Q: A phenylalanine near the end of the target chain sits ringed by side chains from a 119-residue nanobody. The target is an archaeal DUF433 domain-containing protein, and numbering runs sequentially along each chain, not by an antibody scheme.

Target: MVELNEGLFIVKTKGIVGGVARIKGSRVRVSDIAVDYDYHGLSPEEIAEQYPTISASDVHAALSYYRENPGKIREEIKERENAFKER

Starting nanobody: ELQLVESGGGLVQAGGSLTVSCAASGDIISDKDLGWSRQAPGKERELVAEITLTGRPRYADTVKGRFTISRDNAKNTLYLQMNSLKPEDTAMYYCAALDTTDGKYTGHWGQGTQVTVSG

The predicted pose of the binder on its target:
Amino acid sequence: MVELNEGLFIVKTKGIVGGVARIKGSRVRVSDIAVDYDYHGLSPEEIAEQYPTISASDVHAALSYYRENPGKIREEIKERENAFKER
Amino acid sequence: ELQLVESGGGLVQAGGSLTVSCAASGDIISDKDLGWSRQAPGKERELVAEITLTGRPRYADTVKGRFTISRDNAKNTLYLQMNSLKPEDTAMYYCAALDTTDGKYTGHWGQGTQVTVSG
Repeated sequence: MVELNEGLFIVKTKGIVGGVARIKGSRVRVSDIAVDYDYHGLSPEEIAEQYPTISASDVHAALSYYRENPGKIREEIKERENAFKER
Repeated sequence: ELQLVESGGGLVQAGGSLTVSCAASGDIISDKDLGWSRQAPGKERELVAEITLTGRPRYADTVKGRFTISRDNAKNTLYLQMNSLKPEDTAMYYCAALDTTDGKYTGHWGQGTQVTVSG
């Protein structure tokens, strides 16, 4: 199942990384890119260097998706962090 | 069913180093986000370090530069190398692995391993 505003680079697939938004052809989530950009202050080029299977173009697509869905992506990040602390 | 067992905790002098390990069984860890949390007496549990399913580490500010998280998917094992230890690092350290279903995260935790830093 794929629902994206652009449809070419960002996909959601049931059963892959929990169905969250990811870069097509990889397990790199939009939320991973958002954390690298906003929390760690990495440039798109620096981010692409950290993930050998994706390009700087893929990173820009993920950041564009993040900019259009900021609440959803931030909620995903917070839910992941909270899950490490709950018993 | 996934089971996590921590080991390697102990007593260490301030400024010293220690590695704690987490052996996973019953399921693979290669498709999971992993992390270490800790809880000192009378304090809330805090996330210390996480490493994504793609191998990307992130650290709490209180341990950044001193601790290194790593994963060995082939051995189904998670590690935390702790250097330059301080008395405030004293805590029970817990290994965690996250499953995701329909965008929801659920955690699996071990029993913990005690790290005590004297001095």

What do the verdicts on its mutants rest on?

A: Every structure is predicted, and every binding outcome is computed from those structures, not measured. That phenylalanine is target F84, initially surrounded by binder L47, E50, A96, L98 and W109.

Q: Is there any binding penalty from G to N at position 35 in CDR1, together with A to L at position 96 in CDR3?

A: Yes, a predicted penalty. Both larger side chains lie against target F84, which binder A96 already reaches and G35 only grazes, but binder L47 and E50 lose their hold on it. Crowding seems likely, though neither mutation can be blamed alone.

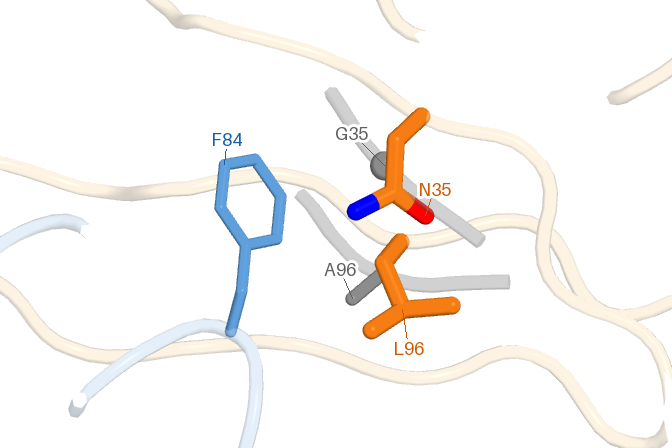
G to N at position 35 and A to L at position 96 beside target F84, with old side chains gray, new ones orange and target residues blue. In every panel, a dashed line is a polar contact in that particular model; some don't hold up in repeat predictions, and the text doesn't count them.

Q: Does L to H at position 98 in CDR3 make a weaker binder?

A: Yes, weaker in the prediction. Leucine rests against target R80, A83 and F84. The more polar histidine keeps only the last two, and binder Y105 also stops packing against R80.

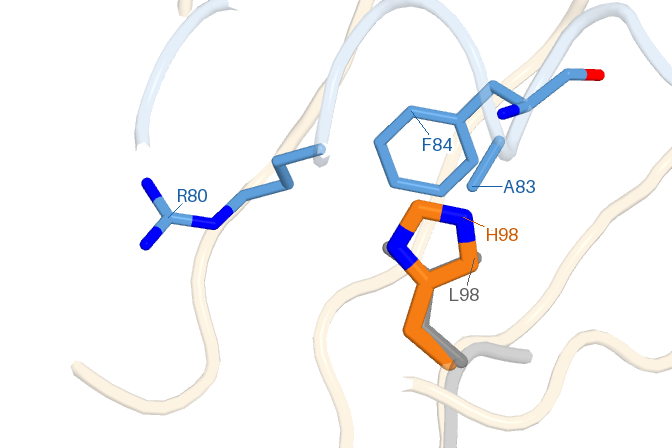
L to H at position 98, with target R80, A83 and F84.

Q: Is D to E at position 102 in CDR3 a help, a hindrance or neither?

A: Neither, as modelled, so the start remains the current lead. Aspartate skims target K14 and G18. Glutamate keeps the charge and adds a hydrogen bond between its backbone and that of G18, without evident benefit.

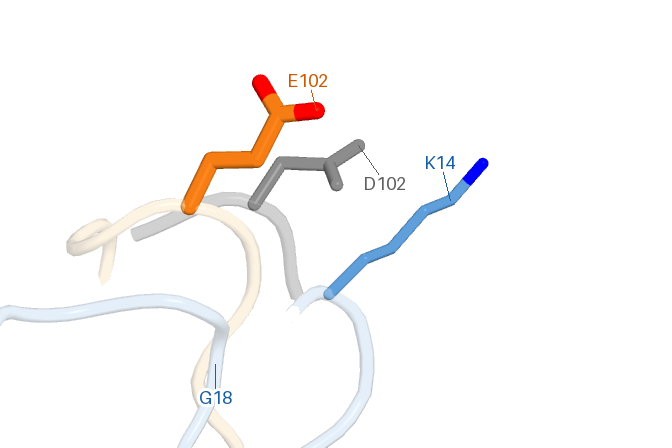
D to E at position 102, with target K14 and G18.

Q: In which direction does T to L at position 100 in CDR3 push binding?

A: Upward, by prediction, and this mutant becomes the current lead. Threonine hydrogen-bonds to the backbone of target G18, whereas leucine nestles against V17, G18 and V20. This valine-rich loop seems to reward nonpolar contact more than that one bond.

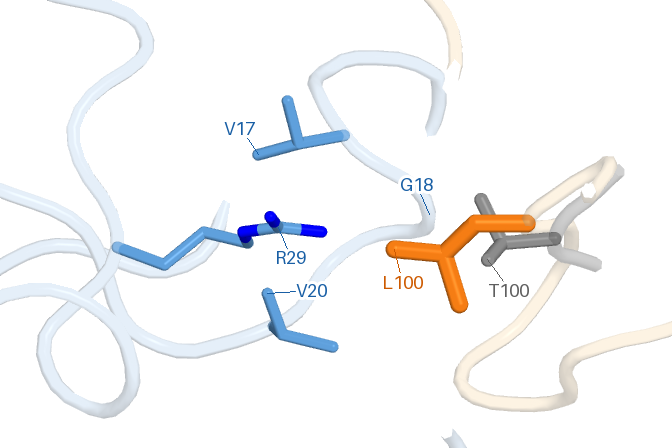
T to L at position 100, with target V17, G18, V20 and R29.

Q: Is binding lower or higher after L to F at position 98?

A: Predicted binding is much lower. Phenylalanine keeps target A83 and F84 but loses R80. Binder L100 also leaves target V17, and binder G103 loses its backbone hydrogen bond to target G18, suggesting that the bulky ring unsettles CDR3.

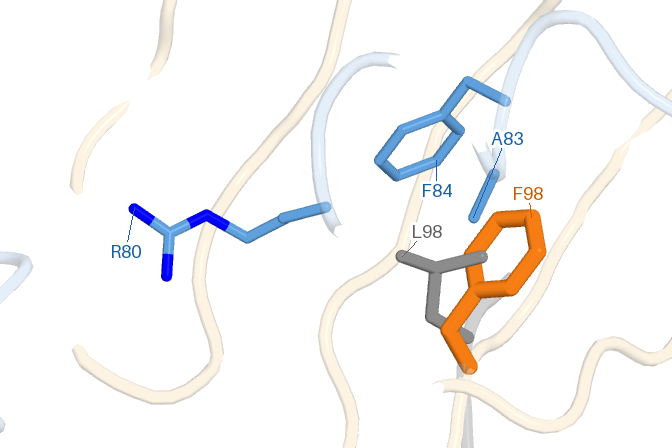
L to F at position 98, with target R80, A83 and F84.

Q: What is your verdict on I to T at position 28 in CDR1, with Y to F at position 105 in CDR3?

A: Neutral; computed binding is flat, and neither is kept. Binder position 28 makes no lasting contact either way. Phenylalanine lacks the hydroxyl that bonds to target R29 but still lies against E79 and R80, so that bond looks dispensable.

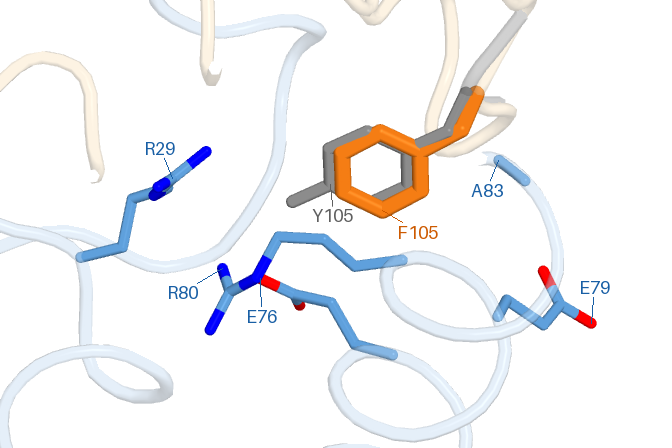
Y to F at position 105, with target R29, E79 and R80.

Q: Any penalty from T to V at position 54 plus R to S at position 58, both in CDR2?

A: None; a bonus is predicted, and both join the current lead. Valine extends threonine's contact with target V28 to R27 and Y51. Serine gives up arginine's packing against target V35 and Y39 and its salt bridge to E81, and merely brushes H40. Valine's broader packing may explain the gain, but the mutations aren't separated.

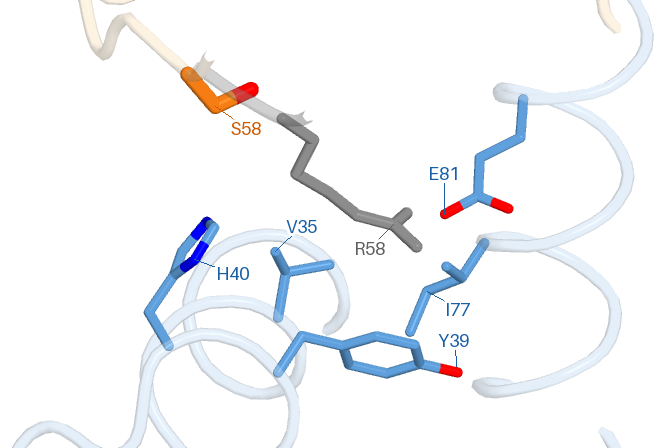
R to S at position 58, with target V35, Y39, H40 and E81.

Q: Does L to G at position 98 weaken the binder?

A: Yes, it is expected to bind more weakly. With no side chain, glycine loses target R80 and A83 and hardly reaches F84. Binder L47 loses F84 too, probably leaving that ring poorly covered.

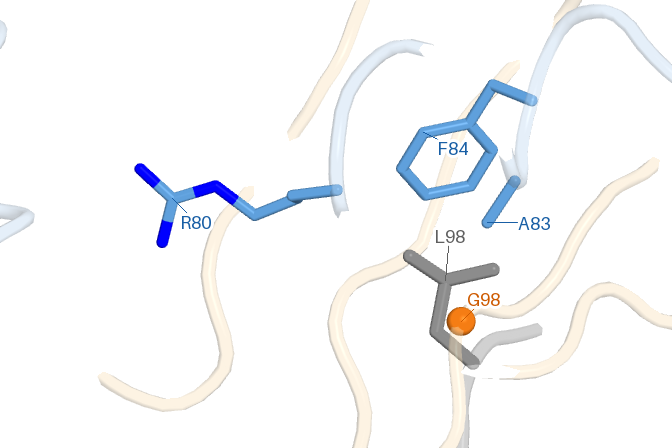
L to G at position 98, with target R80, A83 and F84.

Q: Would you call G to W at position 107 in CDR3 a help, a hindrance or neither?

A: A large predicted hindrance. Glycine scarcely meets target A83, while tryptophan presses against A83 and E86. Those added contacts don't explain the drop; the ring may simply be too big here.

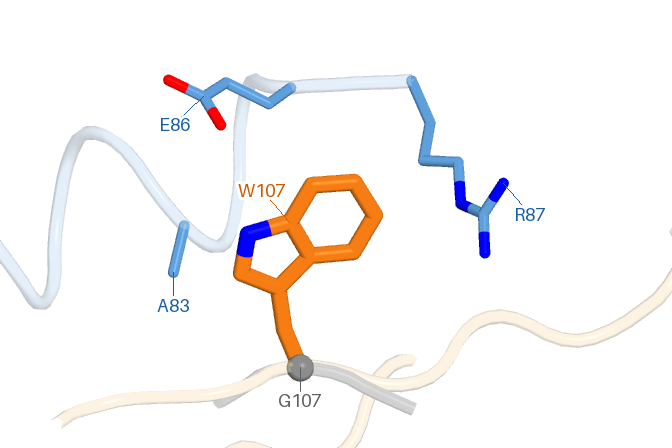
G to W at position 107, with target A83, E86 and R87.

Q: Which way does L to M at position 98 move binding?

A: Downward, as computed. Methionine is also hydrophobic and retains target A83 and F84, yet it loses R80, as histidine, phenylalanine and glycine do. Leucine's branched shape appears to matter.

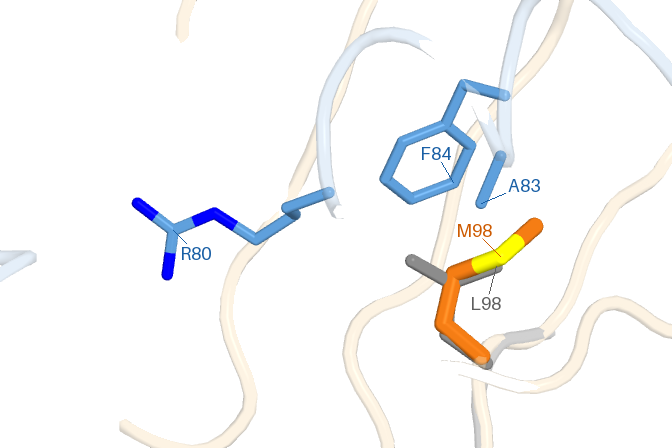
L to M at position 98, with target R80, A83 and F84.

Q: Is binding lower or higher with D to G at position 33 in CDR1 and Y to L at position 105?

A: Far lower, in the prediction. Target R29 loses its salt bridge with binder D33, its hydrogen bond with Y105 and its contact with L53. The new leucine touches target E79 and A83 instead of E79 and R80, and binder S30 and L53 let go of target R27. Stripping partners from these arginines plausibly does the damage, though each mutation's share is unknown.

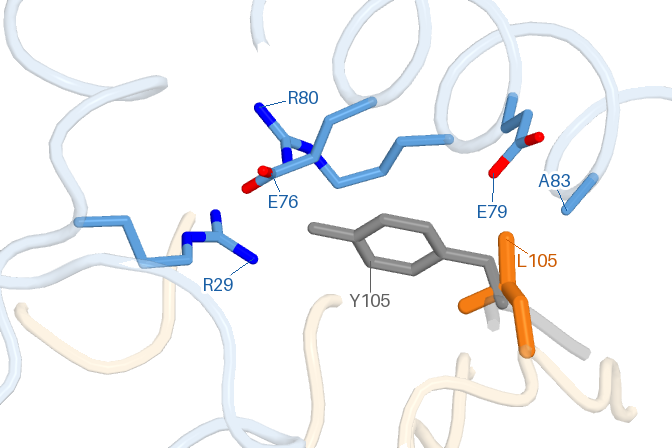
Y to L at position 105, with target R29, E79, R80 and A83.

Q: How do you judge R to Y at position 56 in CDR2?

A: Unfavourable; modelled binding goes down. Tyrosine preserves arginine's packing against target Q50 and Y51 but cannot form its salt bridge with D36, so the positive charge seems useful.

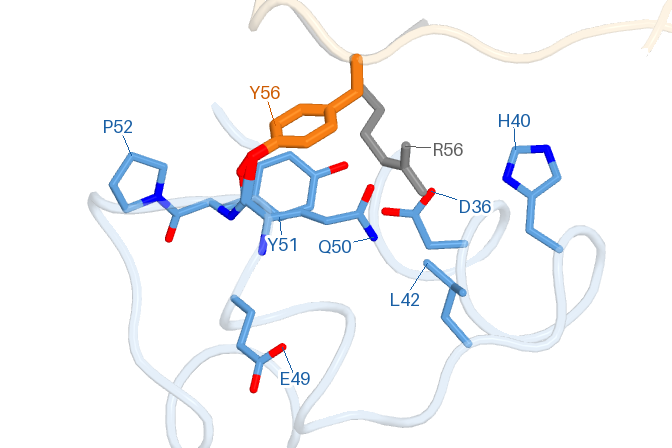
R to Y at position 56, with target D36, Q50 and Y51.

Q: Does S to Y at position 58 carry any binding penalty?

A: None; it brings a predicted gain and enters the current lead. Where serine only brushes target H40, tyrosine lies along V35, D36 and H40 and hydrogen-bonds to D36. A ring with a polar tip apparently suits this partly nonpolar, partly acidic helix face.

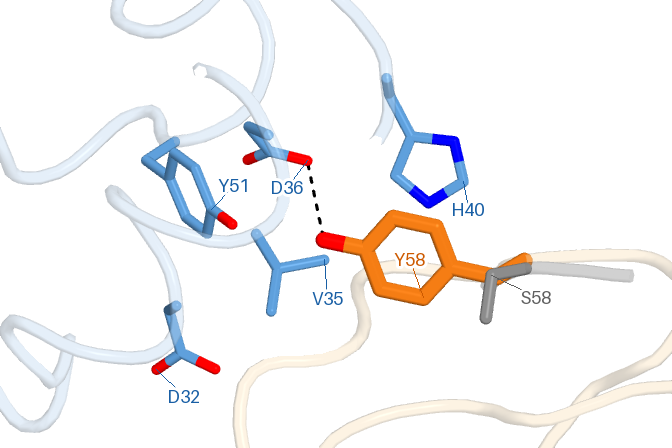
S to Y at position 58, with target V35, D36 and H40.

Q: Do Y to F at position 105 and G to A at position 107 make a weaker binder?

A: No, predicted binding is about unchanged, and the current lead stays. Phenylalanine again drops the bond to target R29 while keeping E79 and R80. Alanine makes fuller contact with target A83 than glycine does, so a small side chain seems tolerable there.

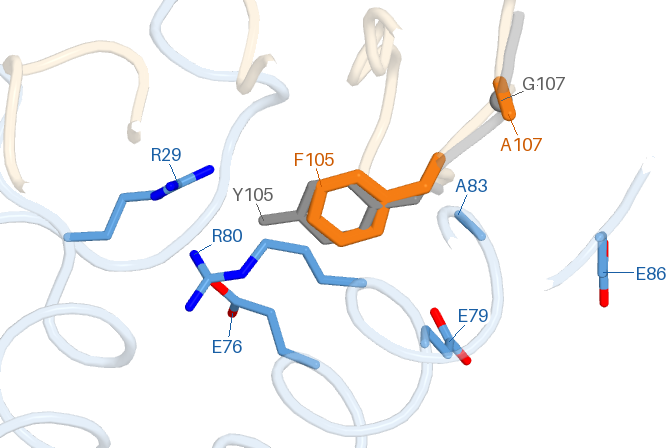
Y to F at position 105 and G to A at position 107, with target R29, E79, R80 and A83.

Q: Help, hindrance or neither: L to Q at position 53 in CDR2, with L to F at position 100?

A: A hindrance, as modelled. Glutamine trades packing against target V17, R27 and R29 for hydrogen bonds to R27. Phenylalanine keeps target G18 but loses V17 and V20, and the backbone hydrogen bonds from binder S30 and G103 vanish. Uncovering the target's valines may be the cost, and either mutation could contribute.

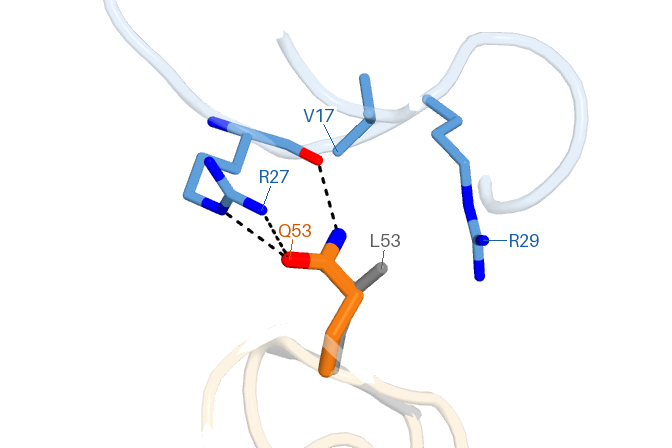
L to Q at position 53, with target V17, R27 and R29.

Q: Where do E to R at position 50 in CDR2 and Y to N at position 105 push binding?

A: Nowhere much, by prediction, and neither is kept. Arginine still touches target F84 but forfeits glutamate's salt bridge to R80. Asparagine leaves target R29 and R80 and forms hydrogen bonds to E79. Gains and losses may cancel.

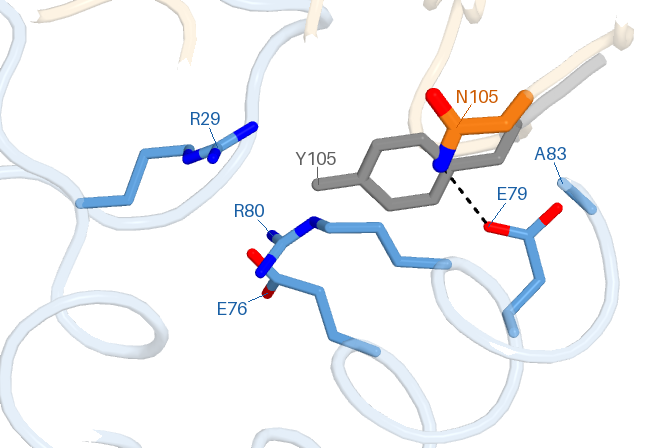
Y to N at position 105, with target R29, E79 and R80.

Q: Is binding lower or higher after E to L at position 50 and T to R at position 52, both in CDR2?

A: Much lower, as computed. Leucine keeps target F84 but loses the R80 salt bridge. Where threonine makes only glancing contact, arginine forms salt bridges with target D32 and D36, yet sits near the like-charged R80. Binder S30, L53 and V54 all lose target R27. Repulsion and a displaced loop may outweigh the new bridges.

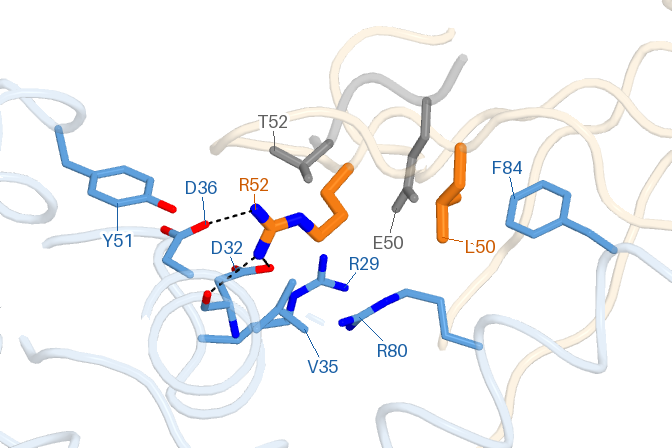
E to L at position 50 and T to R at position 52, with target D32, D36, R80 and F84.

Q: Which design comes out best overall?

A: The one carrying T to V at position 54, R to Y at position 58 (by way of serine) and T to L at position 100. It is predicted to bind far better than the start, with a confidently modelled interface.

Its sequence: ELQLVESGGGLVQAGGSLTVSCAASGDIISDKDLGWSRQAPGKERELVAEITLVGRPYYADTVKGRFTISRDNAKNTLYLQMNSLKPEDTAMYYCAALDLTDGKYTGHWGQGTQVTVSG

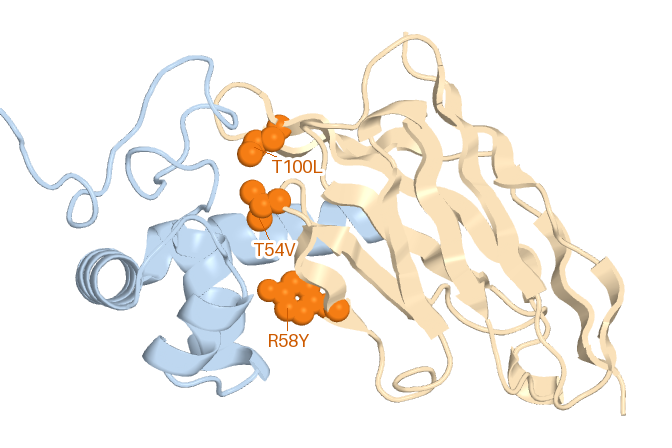
The whole final complex, with the target pale blue, the binder pale orange and side chains that differ from the start as orange spheres.

Q: So what does this target want from a binder?

A: The predictions favor a close, uncrowded fit around target F84 from binder L47, E50, A96, L98 and W109, with leucine beating every alternative tried at position 98. They favor aliphatic side chains against the target's loops: binder L100 on target V17, G18 and V20 and, less certainly, binder L53 and V54 around target R27. Target D36 is best served by the charge of binder R56 and the hydrogen-bonding ring of Y58. Binder D33, facing target R29 and R80, is probably worth keeping acidic, while binder position 105 seems more forgiving.

They disfavor tryptophan at binder position 107 and, judging from paired mutations, extra bulk at positions 35 and 96, stripping target R29 of its partners, and placing arginine at binder position 52 while removing the acid at 50.